The target is a bacterial protein containing a phosphomevalonate dehydratase small subunit-like domain. Its binding site is a largely nonpolar helical surface bordered by charged loops.

Target sequence: MTAAHRTGYTVDRATGSDVEAEALVSPVAFSARYDLDRETGIVSRTGHPLQGRSVAGRILVAPGVQGGVAAGWAFLSMRGLGVGPSGLVFGAVNPVMVQGAVTAGIPIVAGVDPAFFDDVRSGDRIRISPRSFRVTVLR

Starting minibinder, 92 residues: SRREEANRAIRRFINKGLDLLDEYEAMFNAGEISAEEFSRAEIGLLAILPTLQALAIEGDPAYVDRLAELIREYGLEELAEALRELREKYFQ

Here is the predicted structure of the unmutated complex.
Amino acid sequence: MTAAHRTGYTVDRATGSDVEAEALVSPVAFSARYDLDRETGIVSRTGHPLQGRSVAGRILVAPGVQGGVAAGWAFLSMRGLGVGPSGLVFGAVNPVMVQGAVTAGIPIVAGVDPAFFDDVRSGDRIRISPRSFRVTVLR
Amino acid sequence: SRREEANRAIRRFINKGLDLLDEYEAMFNAGEISAEEFSRAEIGLLAILPTLQALAIEGDPAYVDRLAELIREYGLEELAEALRELREKYFQ
Repeated sequence: MTAAHRTGYTVDRATGSDVEAEALVSPVAFSARYDLDRETGIVSRTGHPLQGRSVAGRILVAPGVQGGVAAGWAFLSMRGLGVGPSGLVFGAVNPVMVQGAVTAGIPIVAGVDPAFFDDVRSGDRIRISPRSFRVTVLR
Repeated sequence: SRREEANRAIRRFINKGLDLLDEYEAMFNAGEISAEEFSRAEIGLLAILPTLQALAIEGDPAYVDRLAELIREYGLEELAEALRELREKYFQ
């Protein structure tokens, strides 16, 4: 069996600076407003698969997002407190969410090759490379 | 410090914006405002965000004036008092 040591995946949309960090992977669509405690960066929604985990300094990975305007405002608040994510990787996204993340100053890639979600796990080191329209798993 | 007071004022403004979005969503879900009215409020709050980020990073008082224009343009007068607090912290 051939192991993939560095596997790059294409993305459809990308903006921001390159960032490398630990992935925090949500198996469900993510709401920055309702799933997070903005004061701590901890996923606080009861029953959320990531409950108790911190987004601070991590790249948040999810198949989609809920909302968009609220997410941008929430991420801006969290950035001011130093508890926000370092980057965002989404499968499905809407233009409002992309605009919100951009204006909150967080690198974001979206429309990632679905195979990425079969590969990536929370704790993996990943790199998003917006200028190259890629996300890479660094195992 | 003056920077810390400004940062707190910005966070209060952000929190007021998030509260307002909740209020508009609740009104829309209750049938009290139309989809068009809710959408206009969302667009306005989104339009404010880049100027608010620029104020937080650069500290230029001109961004407070720009926020005032956007608040008026989109009918978001509920943010006016929070904006007055921002103005006081950036012009002291």

The binder initially lays its first two helices around target W73 and L76, with polar contacts to target R33, Y34 and R38. Every structure here is predicted, and every binding outcome is inferred from those models rather than measured. Each round alters the baseline, the best design so far.

## Round 1

What follows from R to I at position 11, L to M at 46 and Q to K at 53? Binder R11 touches target L81, L46 meets target V69, V96 and Q99, and Q53 contacts target L76 and hydrogen-bonds to the T103 backbone.

Predicted affinity rises, and all three swaps enter the baseline. Those contacts persist, although the lysine sits near the like-charged target R79. Isoleucine may suit nonpolar L81 better than arginine does, but no swap is isolated.

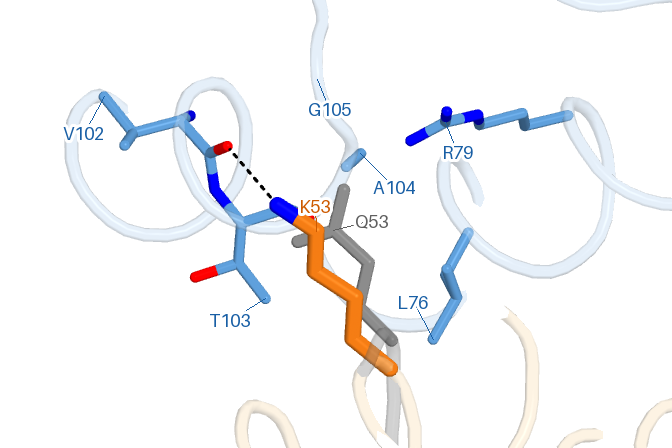
Q to K at position 53 near target L76, R79 and T103, with the old side chain gray, the new orange and target residues blue. Only one of the repeated predictions is pictured each time, with dashes for its possible hydrogen bonds; only those that persist from model to model count as bonds in the text.

## Round 2

How about L to S at position 45, L to V at 52 and K to V at 53? Both leucines rest against target W73, positions 52 and 53 touch target L76, and the lysine bonds to target T103.

Predicted affinity falls sharply, leaving no reliable binding arrangement. The shorter side chains probably cover less nonpolar surface, and valine's cannot hydrogen-bond.

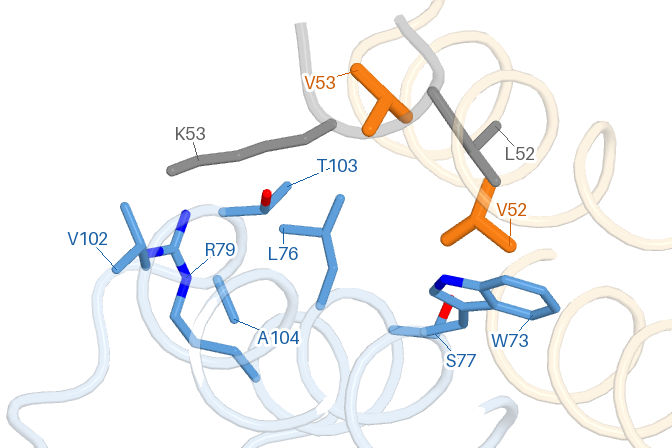
The valine swaps at positions 52 and 53, beside target W73, L76 and T103.

## Round 3

What comes of I to N at position 14, L to I at 18 and L to Y at 52? All three original residues touch target W73, with 14 and 52 also reaching target L76.

The binder cannot be placed with confidence, and predicted affinity falls steeply. Added polarity and altered shapes may together disrupt the nonpolar cluster.

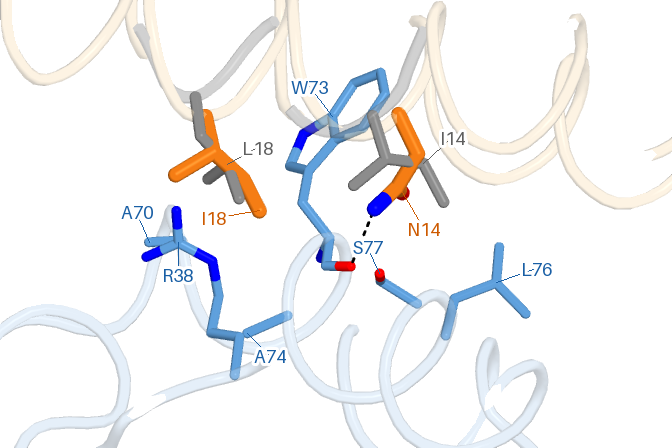
I to N at position 14 and L to I at 18, near target A70, W73 and S77.

## Round 4

What does L to F at position 18 do alone? The leucine lies against target R38, A70 and W73.

Predicted affinity falls. Phenylalanine keeps those neighbors and adds target R33 and A74, so the contacts do not explain the decline. Its rigid ring may fit less comfortably.

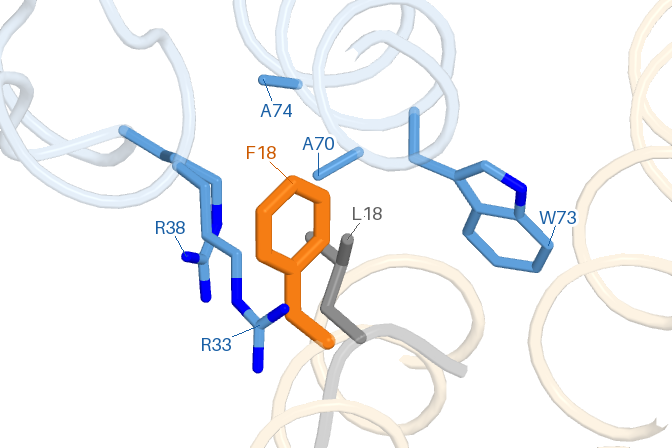
L to F at position 18, among target R33, R38, A70, W73 and A74.

## Round 5

How do M to A at position 46, L to I at 49 and L to F at 52 fare? These helix 2 residues cover a target strip including V69, W73, L76 and T103.

A large fall in predicted affinity follows, with no dependable pose. Alanine may leave a gap while the other swaps distort the packing.

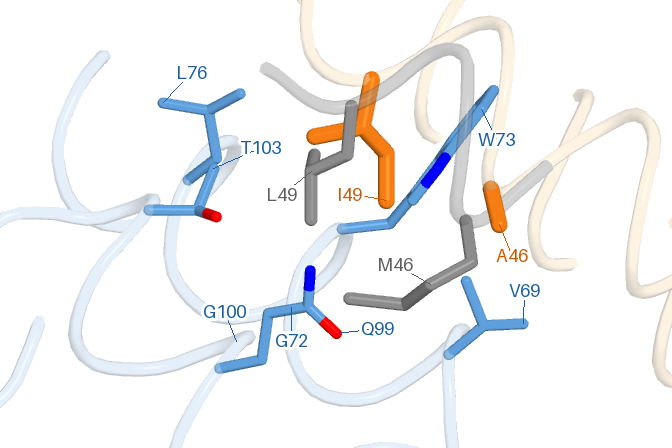
M to A at position 46 and L to I at 49, near target V69, W73 and T103.

## Round 6

And L to I at position 49 by itself? This leucine touches target G72, W73, L76 and T103.

Predicted affinity falls, though less than in round 5. Isoleucine retains only W73 and T103, and binder K53 loses target L76. Branching nearer the backbone probably fills this space less well.

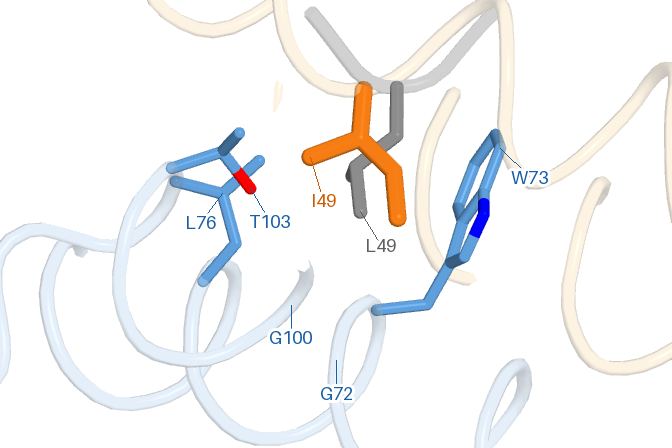
L to I at position 49, with target G72, W73, L76 and T103.

## Round 7

What happens with K to Q at position 53 and L to A at 67? The lysine contacts target L76 and T103, while the leucine, in helix 3, has no consistent target partner.

Predicted affinity falls heavily, and the pose becomes uncertain. Glutamine made those same contacts in the starting design, so suspicion rests on position 67, where leucine may support the binder's fold.

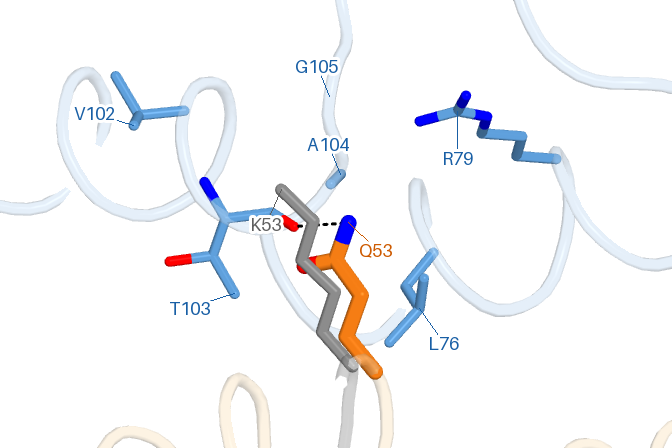
K to Q at position 53, near target L76, R79 and T103.

## Round 8

What is the effect of I to Y at position 48? The isoleucine leans on target W73.

This single swap makes predicted affinity fall sharply, and no trustworthy complex emerges. Tyrosine may be too bulky or polar for the space.

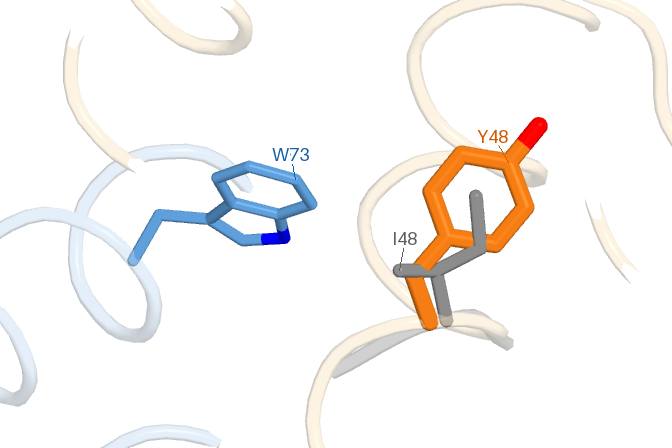
I to Y at position 48, beside target W73.

## Round 9

Where do E to L at position 42, L to K at 49 and L to I at 52 lead? The glutamate grazes target V69, and both leucines contact target W73 and L76.

Predicted affinity falls far, without a reliable pose. Burying lysine's charge in a nonpolar patch is a plausible cause, though the other swaps may contribute.

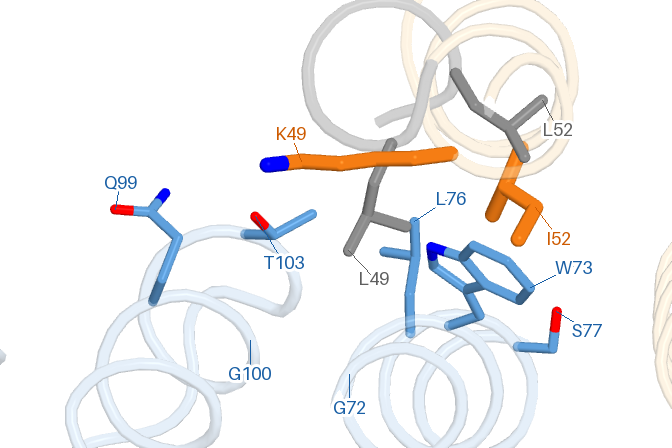
L to K at position 49 and L to I at 52, near target W73, L76 and T103.

## Round 10

What about E to M at position 25 and M to I at 46? Binder E25 forms a salt bridge with target R33 and a hydrogen bond to Y34, while binder M46 meets target V69, V96 and Q99.

The result is a fall in predicted affinity. The new methionine only brushes R33 and the isoleucine loses Q99, although binder E42 settles against target V69. Losing the charge pair is a likely cost.

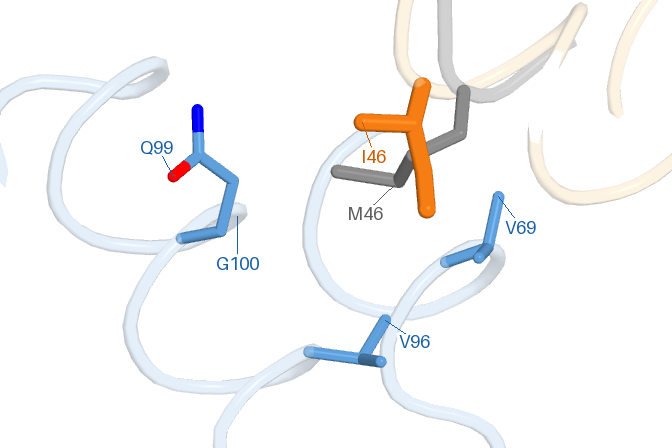
M to I at position 46, with target V69, V96 and Q99.

## Round 11

How do E to D at position 25 and E to K at 42 compare with the baseline? The first glutamate engages target R33 and Y34, and the second skims target V69.

Predicted affinity rises, and both swaps are kept. Aspartate gives up the Y34 bond but lies against R33, preserving the salt bridge, while lysine rests on V69. Either closer contact could account for the gain.

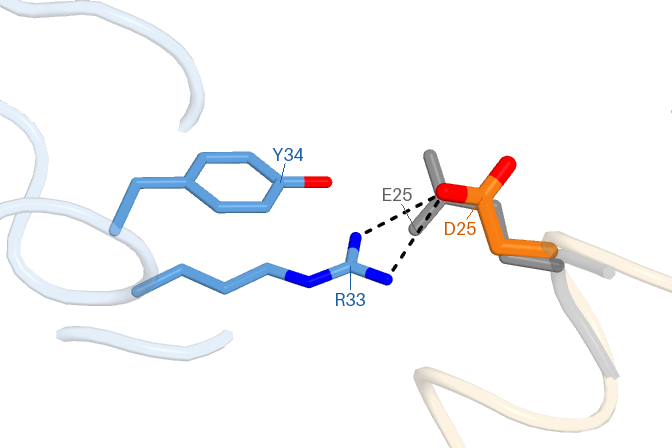
E to D at position 25, beside target R33 and Y34.

## Round 12

What does I to M at position 11 bring? The isoleucine touches only target L81.

Predicted affinity rises greatly, making this the baseline. Methionine reaches target L76, S77, G80 and L81, and the binder shifts. Binder R8 and R12 gain target L81, and R12 forms a salt bridge with target E39. Meanwhile binder F13 and I14 leave target W73, and I14 also leaves target L76. The longer, flexible side chain probably permits a better overall seating.

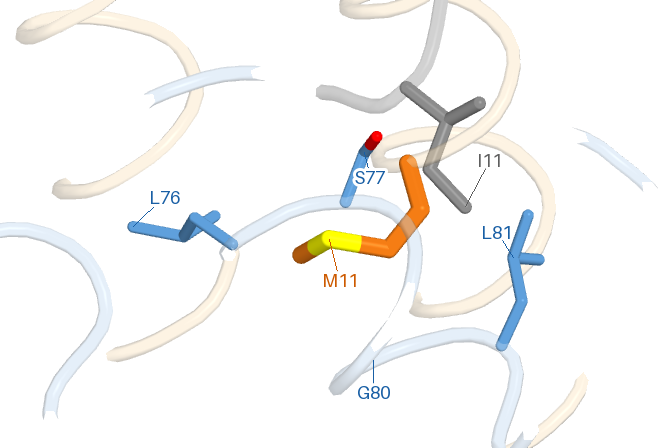
I to M at position 11, among target L76, S77, G80 and L81.

## Round 13

What results from M to I at position 11, R to L at 12 and P to L at 50? The methionine contacts target L76, S77, G80 and L81, the arginine pairs with target E39, and the proline touches target W73.

Predicted affinity falls steeply, and placement is unreliable. The swaps reverse round 12 and remove a charged partner for E39, both likely costs. Replacing proline may also reshape helix 2.

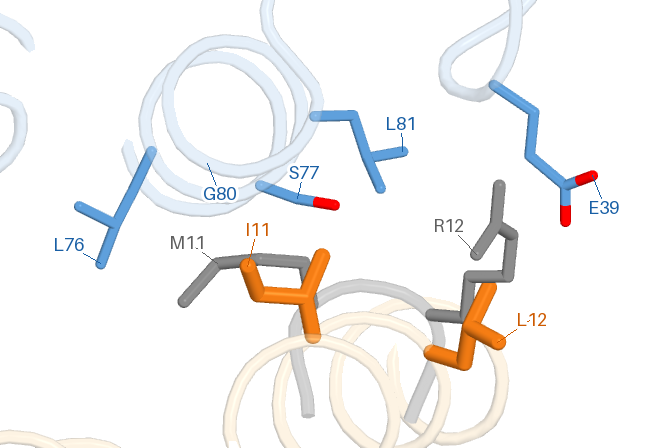
M to I at position 11 and R to L at 12, near target E39, S77 and L81.

## Round 14

How does the binder take R to W at position 8 and L to W at 18? The arginine touches target L81, and the leucine sits among target R38, A70, W73 and A74.

No convincing pose remains as predicted affinity falls sharply. Crowding at position 18 would agree with round 4, but the swap at 8 is not tested separately.

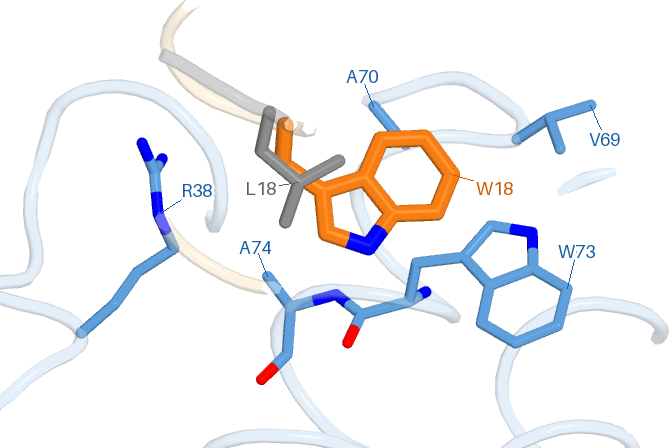
L to W at position 18, overlaid on the baseline pose near target R38, A70 and W73.

## Round 15

What of M to H at position 11, R to H at 12 and K to R at 53? The first two residues share target L81, with the arginine also bridging to target E39. The lysine contacts target W73, L76 and T103.

Predicted affinity falls a long way, and the binder shifts. Binder H11 hydrogen-bonds to target S77 but lacks the L76 and G80 contacts, and binder H12 has no steady partner. The new arginine keeps the T103 bond but loses W73 and approaches the positive target R79. Poorer packing and charge pairing probably combine.

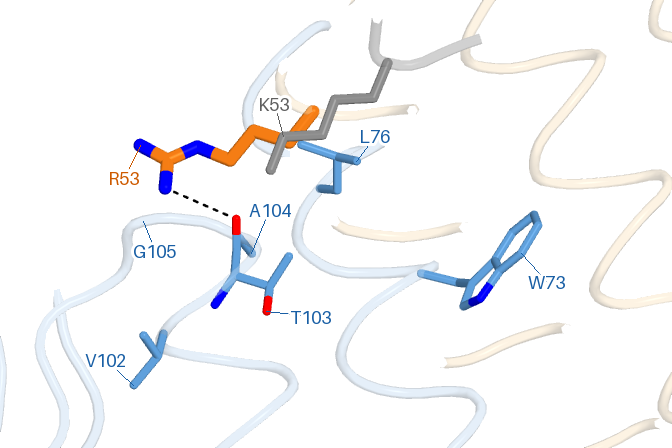
K to R at position 53, with target W73, L76 and T103.

## Round 16

What do M to H at position 11, N to K at 15 and L to Q at 18 produce? The methionine and leucine lie along the target helix carrying W73 and L76, while the asparagine touches target R38 and hydrogen-bonds to E39 and S77.

Predicted affinity falls severely, leaving the pose unresolved. Two nonpolar contacts turn polar, and lysine may be repelled by R38, so several causes are plausible.

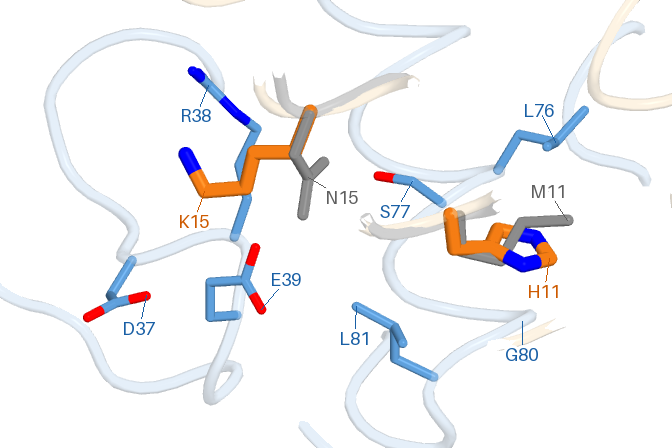
M to H at position 11 and N to K at 15, overlaid on the baseline pose near target R38, E39 and S77.

## What the predictions favor

The best design comes from round 12, with predicted affinity far above the start and a confidently modelled interface. It carries R to M at position 11, E to D at 25, E to K at 42, L to M at 46 and Q to K at 53.

Final sequence: SRREEANRAIMRFINKGLDLLDEYDAMFNAGEISAEEFSRAKIGLMAILPTLKALAIEGDPAYVDRLAELIREYGLEELAEALRELREKYFQ

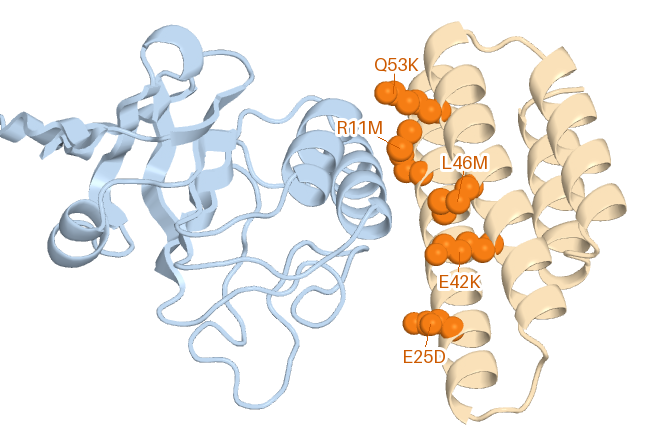
The final complex, with the target pale blue, the binder pale orange and side chains that differ from the start as orange spheres.

The predictions favor a well-fitted nonpolar center: flexible methionine at position 11 against target L76 through L81, and leucines at 18 and 49 beside target W73. Binder M46, P50 and K53 extend this surface, with the lysine also bonding to the target's T103 backbone. Around the edge, binder R12 pairs with target E39, binder N15 supplies hydrogen bonds, and binder D19, D22 and D25 complement the target's R33 and R38.

They disfavor an aromatic ring at position 18, tyrosine at 48 and isoleucine at 49. Combined swaps suggest, less firmly, that a binder should also avoid polar replacements in the nonpolar center, loss of the edge salt bridges, and trimming residues that may support its own fold.